Client: The target is the Lactococcus competence protein ComGF: MVIFALTKFLRTQFIFQSSNTDTDWQIFCEQMRAELQEDKLIKVEDNFLYVSGDKTIRYGFMGSDFRKTDGQGKGYQPMLYHLQSAKISENDKLVKITVNFQKGGTREFLYLFLEKNG

The starting minibinder is: SIEDRLYAVLKELIDSVGKHVKNKELYDQLMKAAEKRDLEALLKAMGKTSKYAKKNGLGVGVVDSYLLQMVYVIMDIMAL

Folding the sequences together gives this model.
Amino acid sequence: MVIFALTKFLRTQFIFQSSNTDTDWQIFCEQMRAELQEDKLIKVEDNFLYVSGDKTIRYGFMGSDFRKTDGQGKGYQPMLYHLQSAKISENDKLVKITVNFQKGGTREFLYLFLEKNG
Amino acid sequence: SIEDRLYAVLKELIDSVGKHVKNKELYDQLMKAAEKRDLEALLKAMGKTSKYAKKNGLGVGVVDSYLLQMVYVIMDIMAL
């Protein structure tokens, strides 16, 4: 049964999680997923992700951080540190965020924006 | 369809896992389960993949981060 198999896999994942750079990445992925599920995709432009929640929010790489700002880039809320680069692409509402850590290599986050019923 | 697109995302994540695990048998099990849309088989193969990566020191944290993203996609599929 899929629910039982999902529960079993989740218990295995909690056992194997460790306190390292990948813990920060997993927290980032969970935070992004929680934020994006409340939002509508506006666009990906010039390596920035724009979404519409209560207000326009912008996400992107600046300096050495992946940052959350308002739609005009004002404000400063870093979400992930110590990056060498990051790339954001979008194809048919599938957003891919690829980060390269200064130390620790490459990670990818994928999120498909779904239309809600109703 | 939305379901087709969600399975396409799963396949992209399986490819990312394959780059780090480099085990054809596990990759084929993951991909076959996704192609058949057999979520129970997929979750079992994901568990085997996580254990294999840990046993062989193959970027365990990286592999598990992709597998966790797959879990969220599976939950979206189950919610359809």

Consultant: Every structure and outcome here is computed, with no laboratory measurement behind it.

Client: What does the binder mutation Q69→H do?

Consultant: It is expected to hurt badly. In the binder's fourth helix, Q69 hydrogen-bonds to the backbone of target E108 and L110 and rests against F109. Histidine yields no reliable binding pose, perhaps because its ring cannot reproduce the amide's reach and geometry.

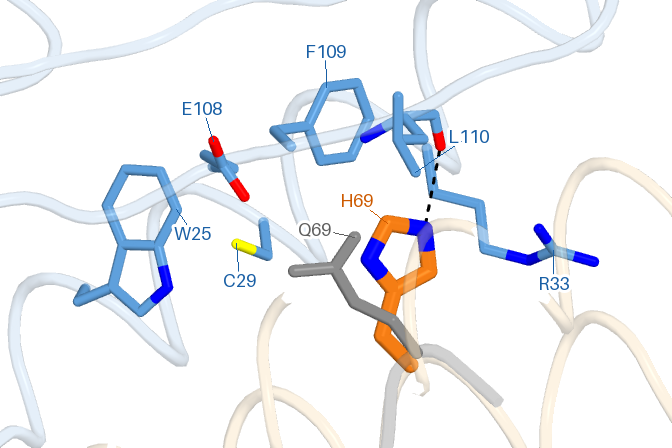
Q69→H near target E108, F109 and L110, with the old side chain gray, the new one orange and target residues blue. The close-ups each come from a single predicted structure, whose polar contacts are dashed; the text counts only contacts that most of the models share.

Client: How about L68→K with D76→F, in the same helix?

Consultant: The pair ranks lower than the parent sequence. Lysine gains a hydrogen bond to target Q26, which leucine only grazes, while phenylalanine meets target L114 as aspartate does. These contacts don't explain the decline.

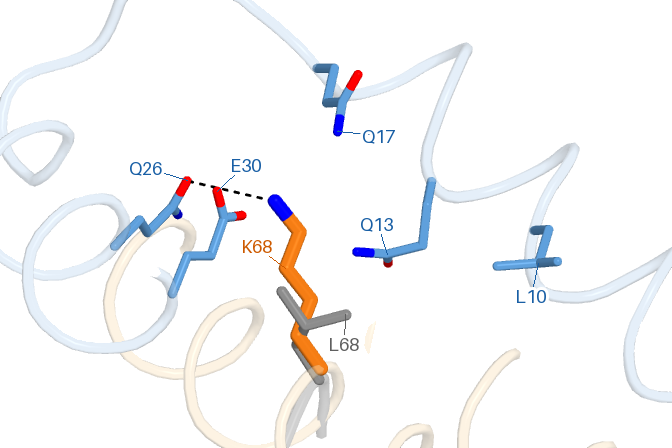
L68→K with target L10, Q13, Q17, Q26 and E30.

Client: And Q69→L with D76→S?

Consultant: This is computed to be strongly unfavorable, with no dependable pose. Leucine's side chain cannot make Q69's hydrogen bonds to the target backbone, a plausible cause, though replacing D76 beside target L114 may contribute.

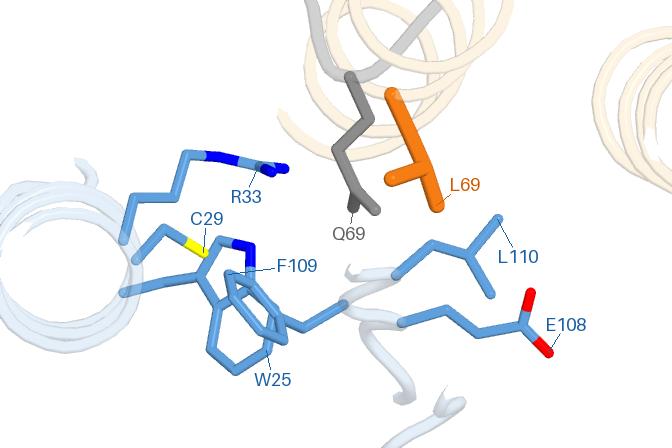
Q69→L with target E108, F109 and L110.

Client: What happens with R5→E and L6→R in the first helix?

Consultant: The design is predicted to bind more weakly. R5's salt bridge and hydrogen bond to target D92 disappear, and both positions now only brush target L112. Binder E12 also loses its salt bridge to target K96. Charge reversal and poorer hydrophobic packing could both matter.

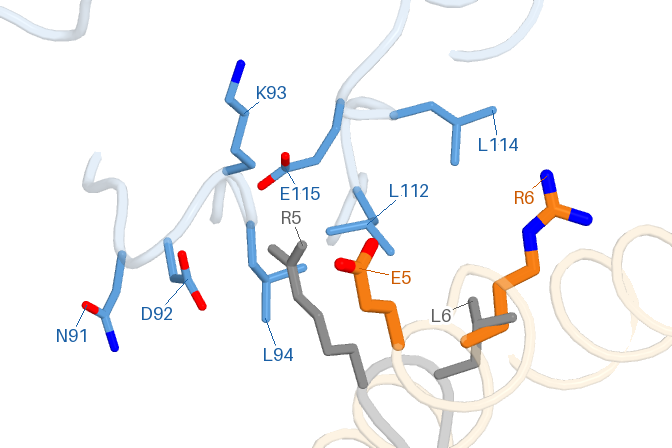
R5→E and L6→R with target D92, L112 and L114.

Client: What about R5→K alone?

Consultant: It ranks higher and is carried into the parent sequence. Lysine keeps the salt bridge to target D92, though not arginine's backbone hydrogen bond or packing, and binder M78 gains contact with target I3. Positive charge seems to suit this site, but lysine's advantage has no obvious explanation.

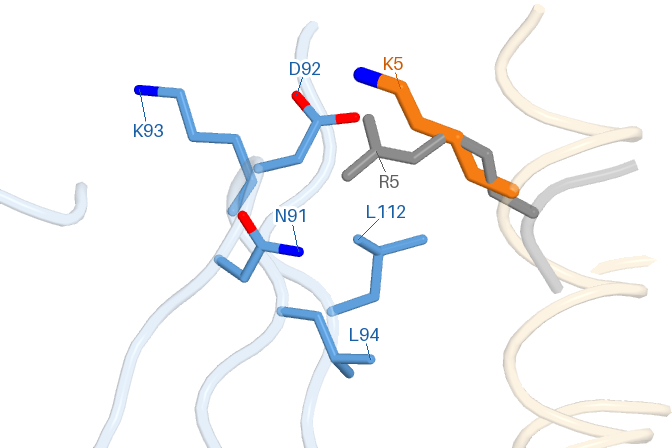
R5→K with target D92, K93 and L112.

Client: How do K54→A and V71→Y fare?

Consultant: Together they are expected to hurt. In the third helix, alanine gives up K54's contact with target Q17. At 71, valine sits against target T7, whereas the bulkier tyrosine meets L6 and F9. Either the lost contact or the added bulk could be responsible.

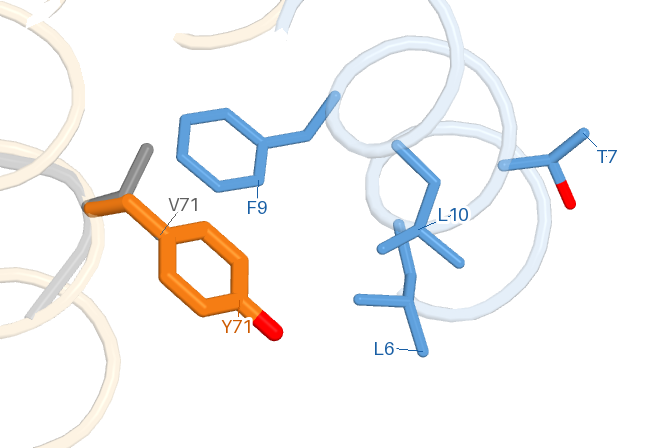
V71→Y with target L6, T7, F9 and L10.

Client: And M75→N, in the fourth helix?

Consultant: That mutation is computed to be unfavorable. Both side chains just skim target T7, and binder L43 and M46 even gain packing, so the contacts leave this unexplained. Asparagine's poorer fit to helices is one possibility.

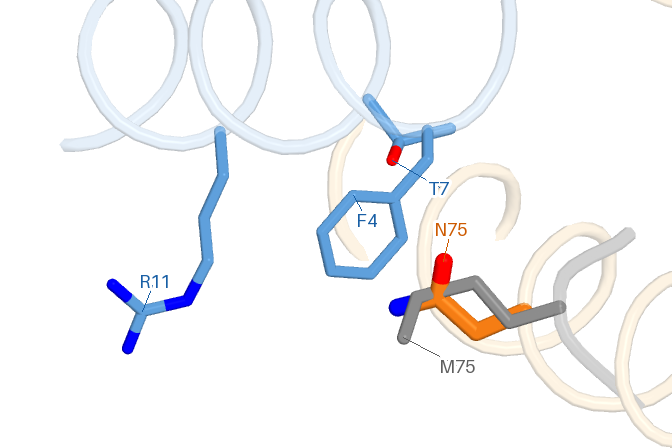
M75→N with target F4, T7 and R11.

Client: What comes of K5→E with S65→H?

Consultant: Predicted binding is far weaker. Glutamate finds a salt bridge with target K93, but puts negative charge beside D92, lysine's former partner. Histidine reaches target D22, W25 and Q26, where serine makes little contact, while binder Q69 slips off target F109. Repulsion and crowding are both plausible.

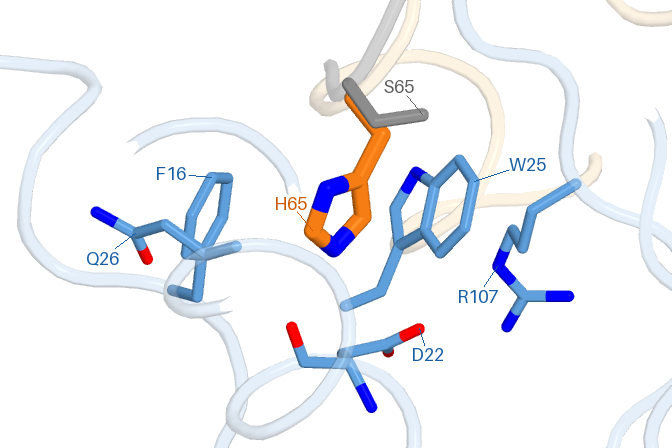
S65→H with target D22, W25 and Q26.

Client: What does Q69→M do?

Consultant: It ranks lower. Methionine lies against target C29, E108 and F109, but the backbone hydrogen bonds are gone. Alongside the histidine and leucine trials, this suggests that filling the space cannot replace glutamine's amide.

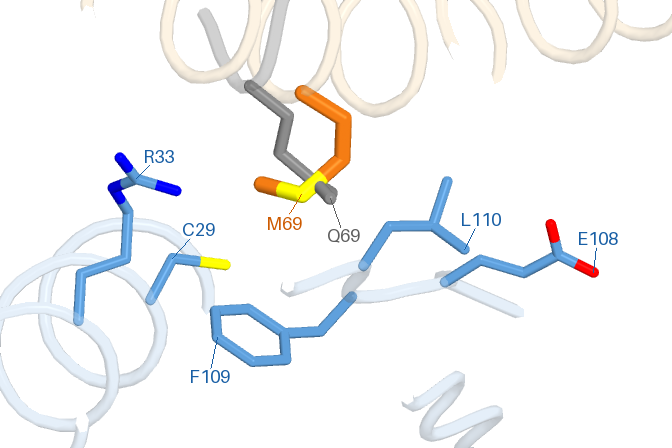
Q69→M with target C29, E108, F109 and L110.

Client: And Y72→M, a turn along that helix?

Consultant: This is expected to hurt. Tyrosine hydrogen-bonds to target E30 and leans on E30 and R33, while methionine retains only the R33 contact. This charged patch probably prefers a ring with a polar tip.

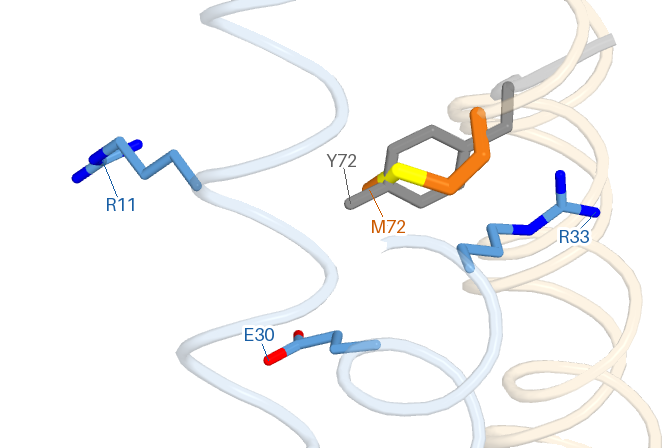
Y72→M with target R11, E30 and R33.

Client: How about S65→R with L67→M?

Consultant: The combination ranks far lower, and no trustworthy pose emerges. In the parent sequence, S65 only grazes target W25 and Q26, and L67 has no consistent partner. As with histidine, a large residue at 65 may crowd the interface, but neither trial isolates it.

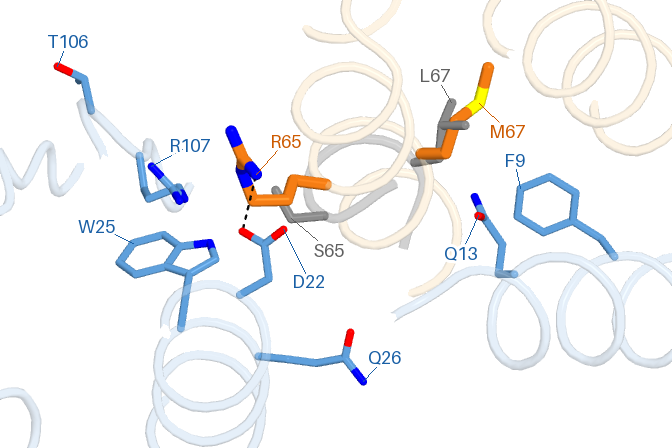
S65→R and L67→M with target F9, Q13, W25 and Q26.

Client: What about I2→N with D64→N?

Consultant: This design is predicted to bind more tightly and becomes the parent sequence. Where I2 only brushes target L114, N2 nestles against L114 and E115 and hydrogen-bonds to E115's backbone. N64 keeps aspartate's contact with target F14 and adds a hydrogen bond to Q17. Binder L43 and M46 gain packing too. Both amides find partners, so neither earns sole credit.

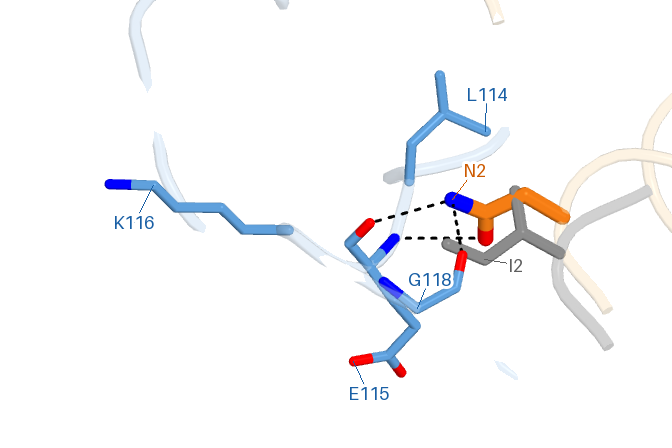
I2→N with target L114 and E115.

Client: And L30→M with K44→F?

Consultant: The ranking is about the same, so neither is kept. Position 30, in the second helix, has no lasting target contact with either residue. Phenylalanine settles against target L6, which K44 scarcely reaches, but the extra packing brings no evident benefit.

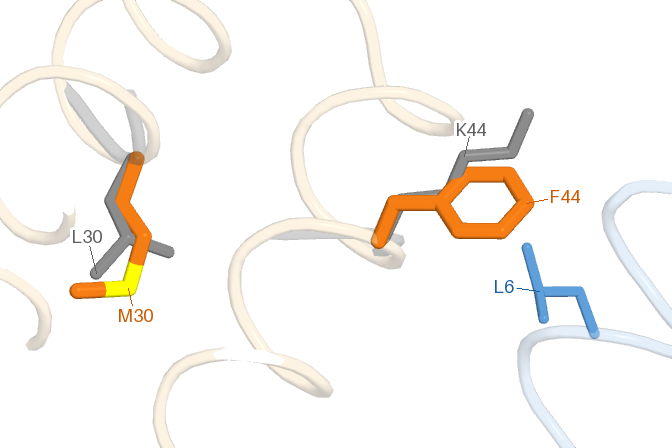
K44→F and L30→M, with target L6.

Client: What does E40→M do in the third helix?

Consultant: It is computed to be roughly neutral, leaving the parent sequence unchanged. Both side chains rest on target I3, suggesting that this contact doesn't need glutamate's charge.

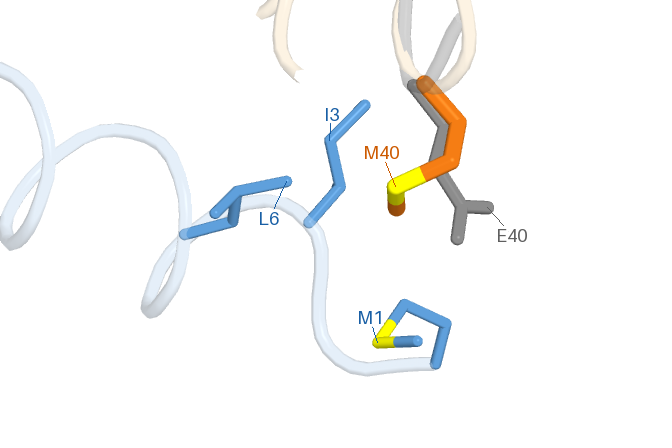
E40→M with target M1, I3 and L6.

Client: How do Y66→W and L67→A fare?

Consultant: They are expected to hurt, and the binder shifts position. Tryptophan loses tyrosine's packing and backbone hydrogen bond with target E108. Alanine meets target F9 and Q13 instead of leucine's partner F14, and the salt bridge from binder E12 to target K96 breaks. Either size change could disturb the fit.

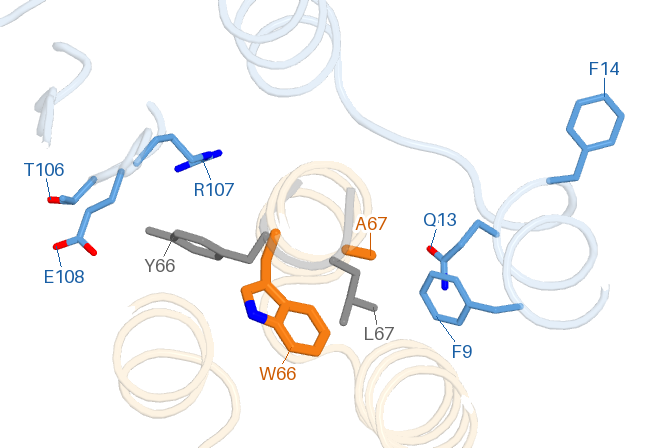
L67→A and Y66→W with target F9, Q13, F14 and E108.

Client: And N2→S with K54→N?

Consultant: Weaker binding is predicted. The shorter serine hardly reaches target L114 and loses the hydrogen bond to E115. Position 54 has no regular target contact before or after, so N2 is the likelier cause, though it isn't isolated.

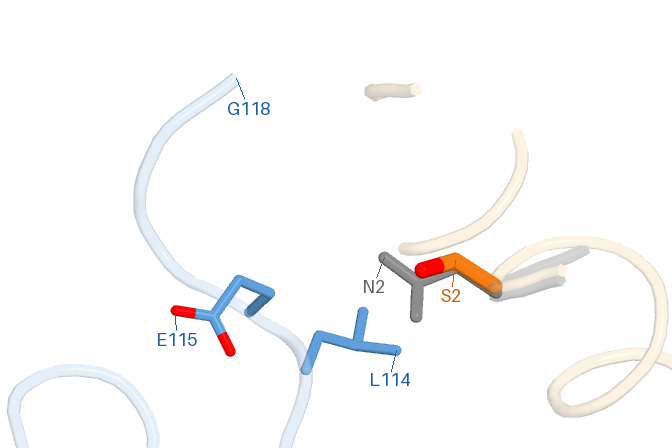
N2→S with target L114 and E115.

Client: What about L13→F with E40→R?

Consultant: The pair ranks about level and isn't adopted. Phenylalanine covers target L110 as leucine does, while arginine leaves target I3 and just grazes V2. Binder K5 gains a salt bridge to target E115 as binder E12 loses its own to K96, possibly an even trade.

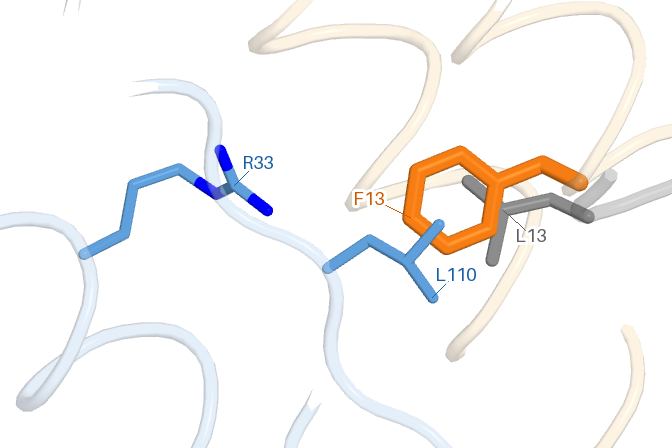
L13→F with target R33 and L110.

Client: And Y66→F?

Consultant: Little change is expected, and the parent sequence keeps tyrosine. Phenylalanine still lies against target E108 without the hydrogen bond, so the ring seems to matter more than the hydroxyl. The salt bridge from binder K5 to target D92 also drops out, with no clear cost.

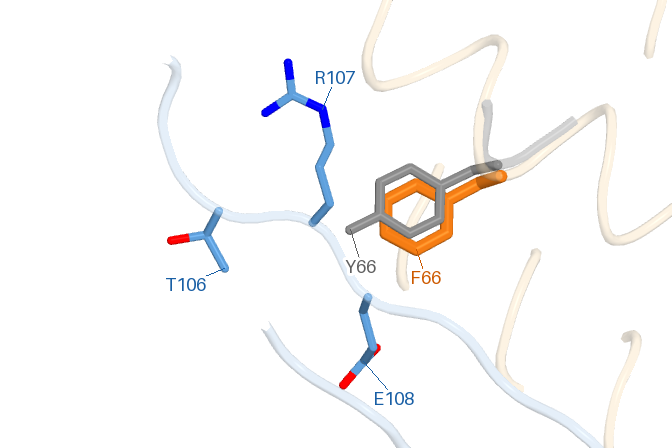
Y66→F with target T106, R107 and E108.

Client: Which design is best overall?

Consultant: The one carrying I2→N, R5→K and D64→N ranks far higher than the start, with a confidently predicted interface: SNEDKLYAVLKELIDSVGKHVKNKELYDQLMKAAEKRDLEALLKAMGKTSKYAKKNGLGVGVVNSYLLQMVYVIMDIMAL

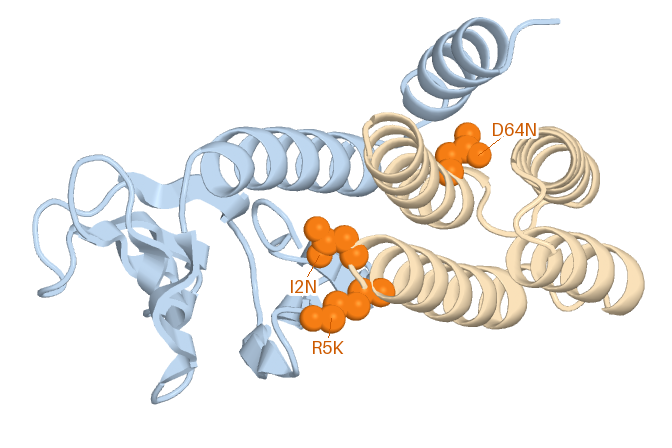
The final complex, with the target pale blue, the binder pale orange and side chains that differ from the start as orange spheres.

Client: What does this target want from a binder?

Consultant: The predictions favor glutamine at binder position 69, bonding to the backbone of target E108 and L110. Nearby, they favor tyrosine at 72 for target E30 and R33, and tyrosine or phenylalanine at 66 against E108.

In the first helix, they favor lysine at 5 beside target D92, with hydrophobic residues at 6, 9 and 13 covering target L94, L110 and L112. Asparagines at 2 and 64, favorable as a pair, reach target E115 and Q17. Binder L43, M46, L67, V71, M75 and M78 line the target's first helix, while position 40 tolerates varied side chains.

The predictions argue against replacing Q69, and against methionine at 72 or asparagine at 75. Less certainly, since these mutations come in pairs, they disfavor negative charge at 5, bulk at 65 and tryptophan at 66.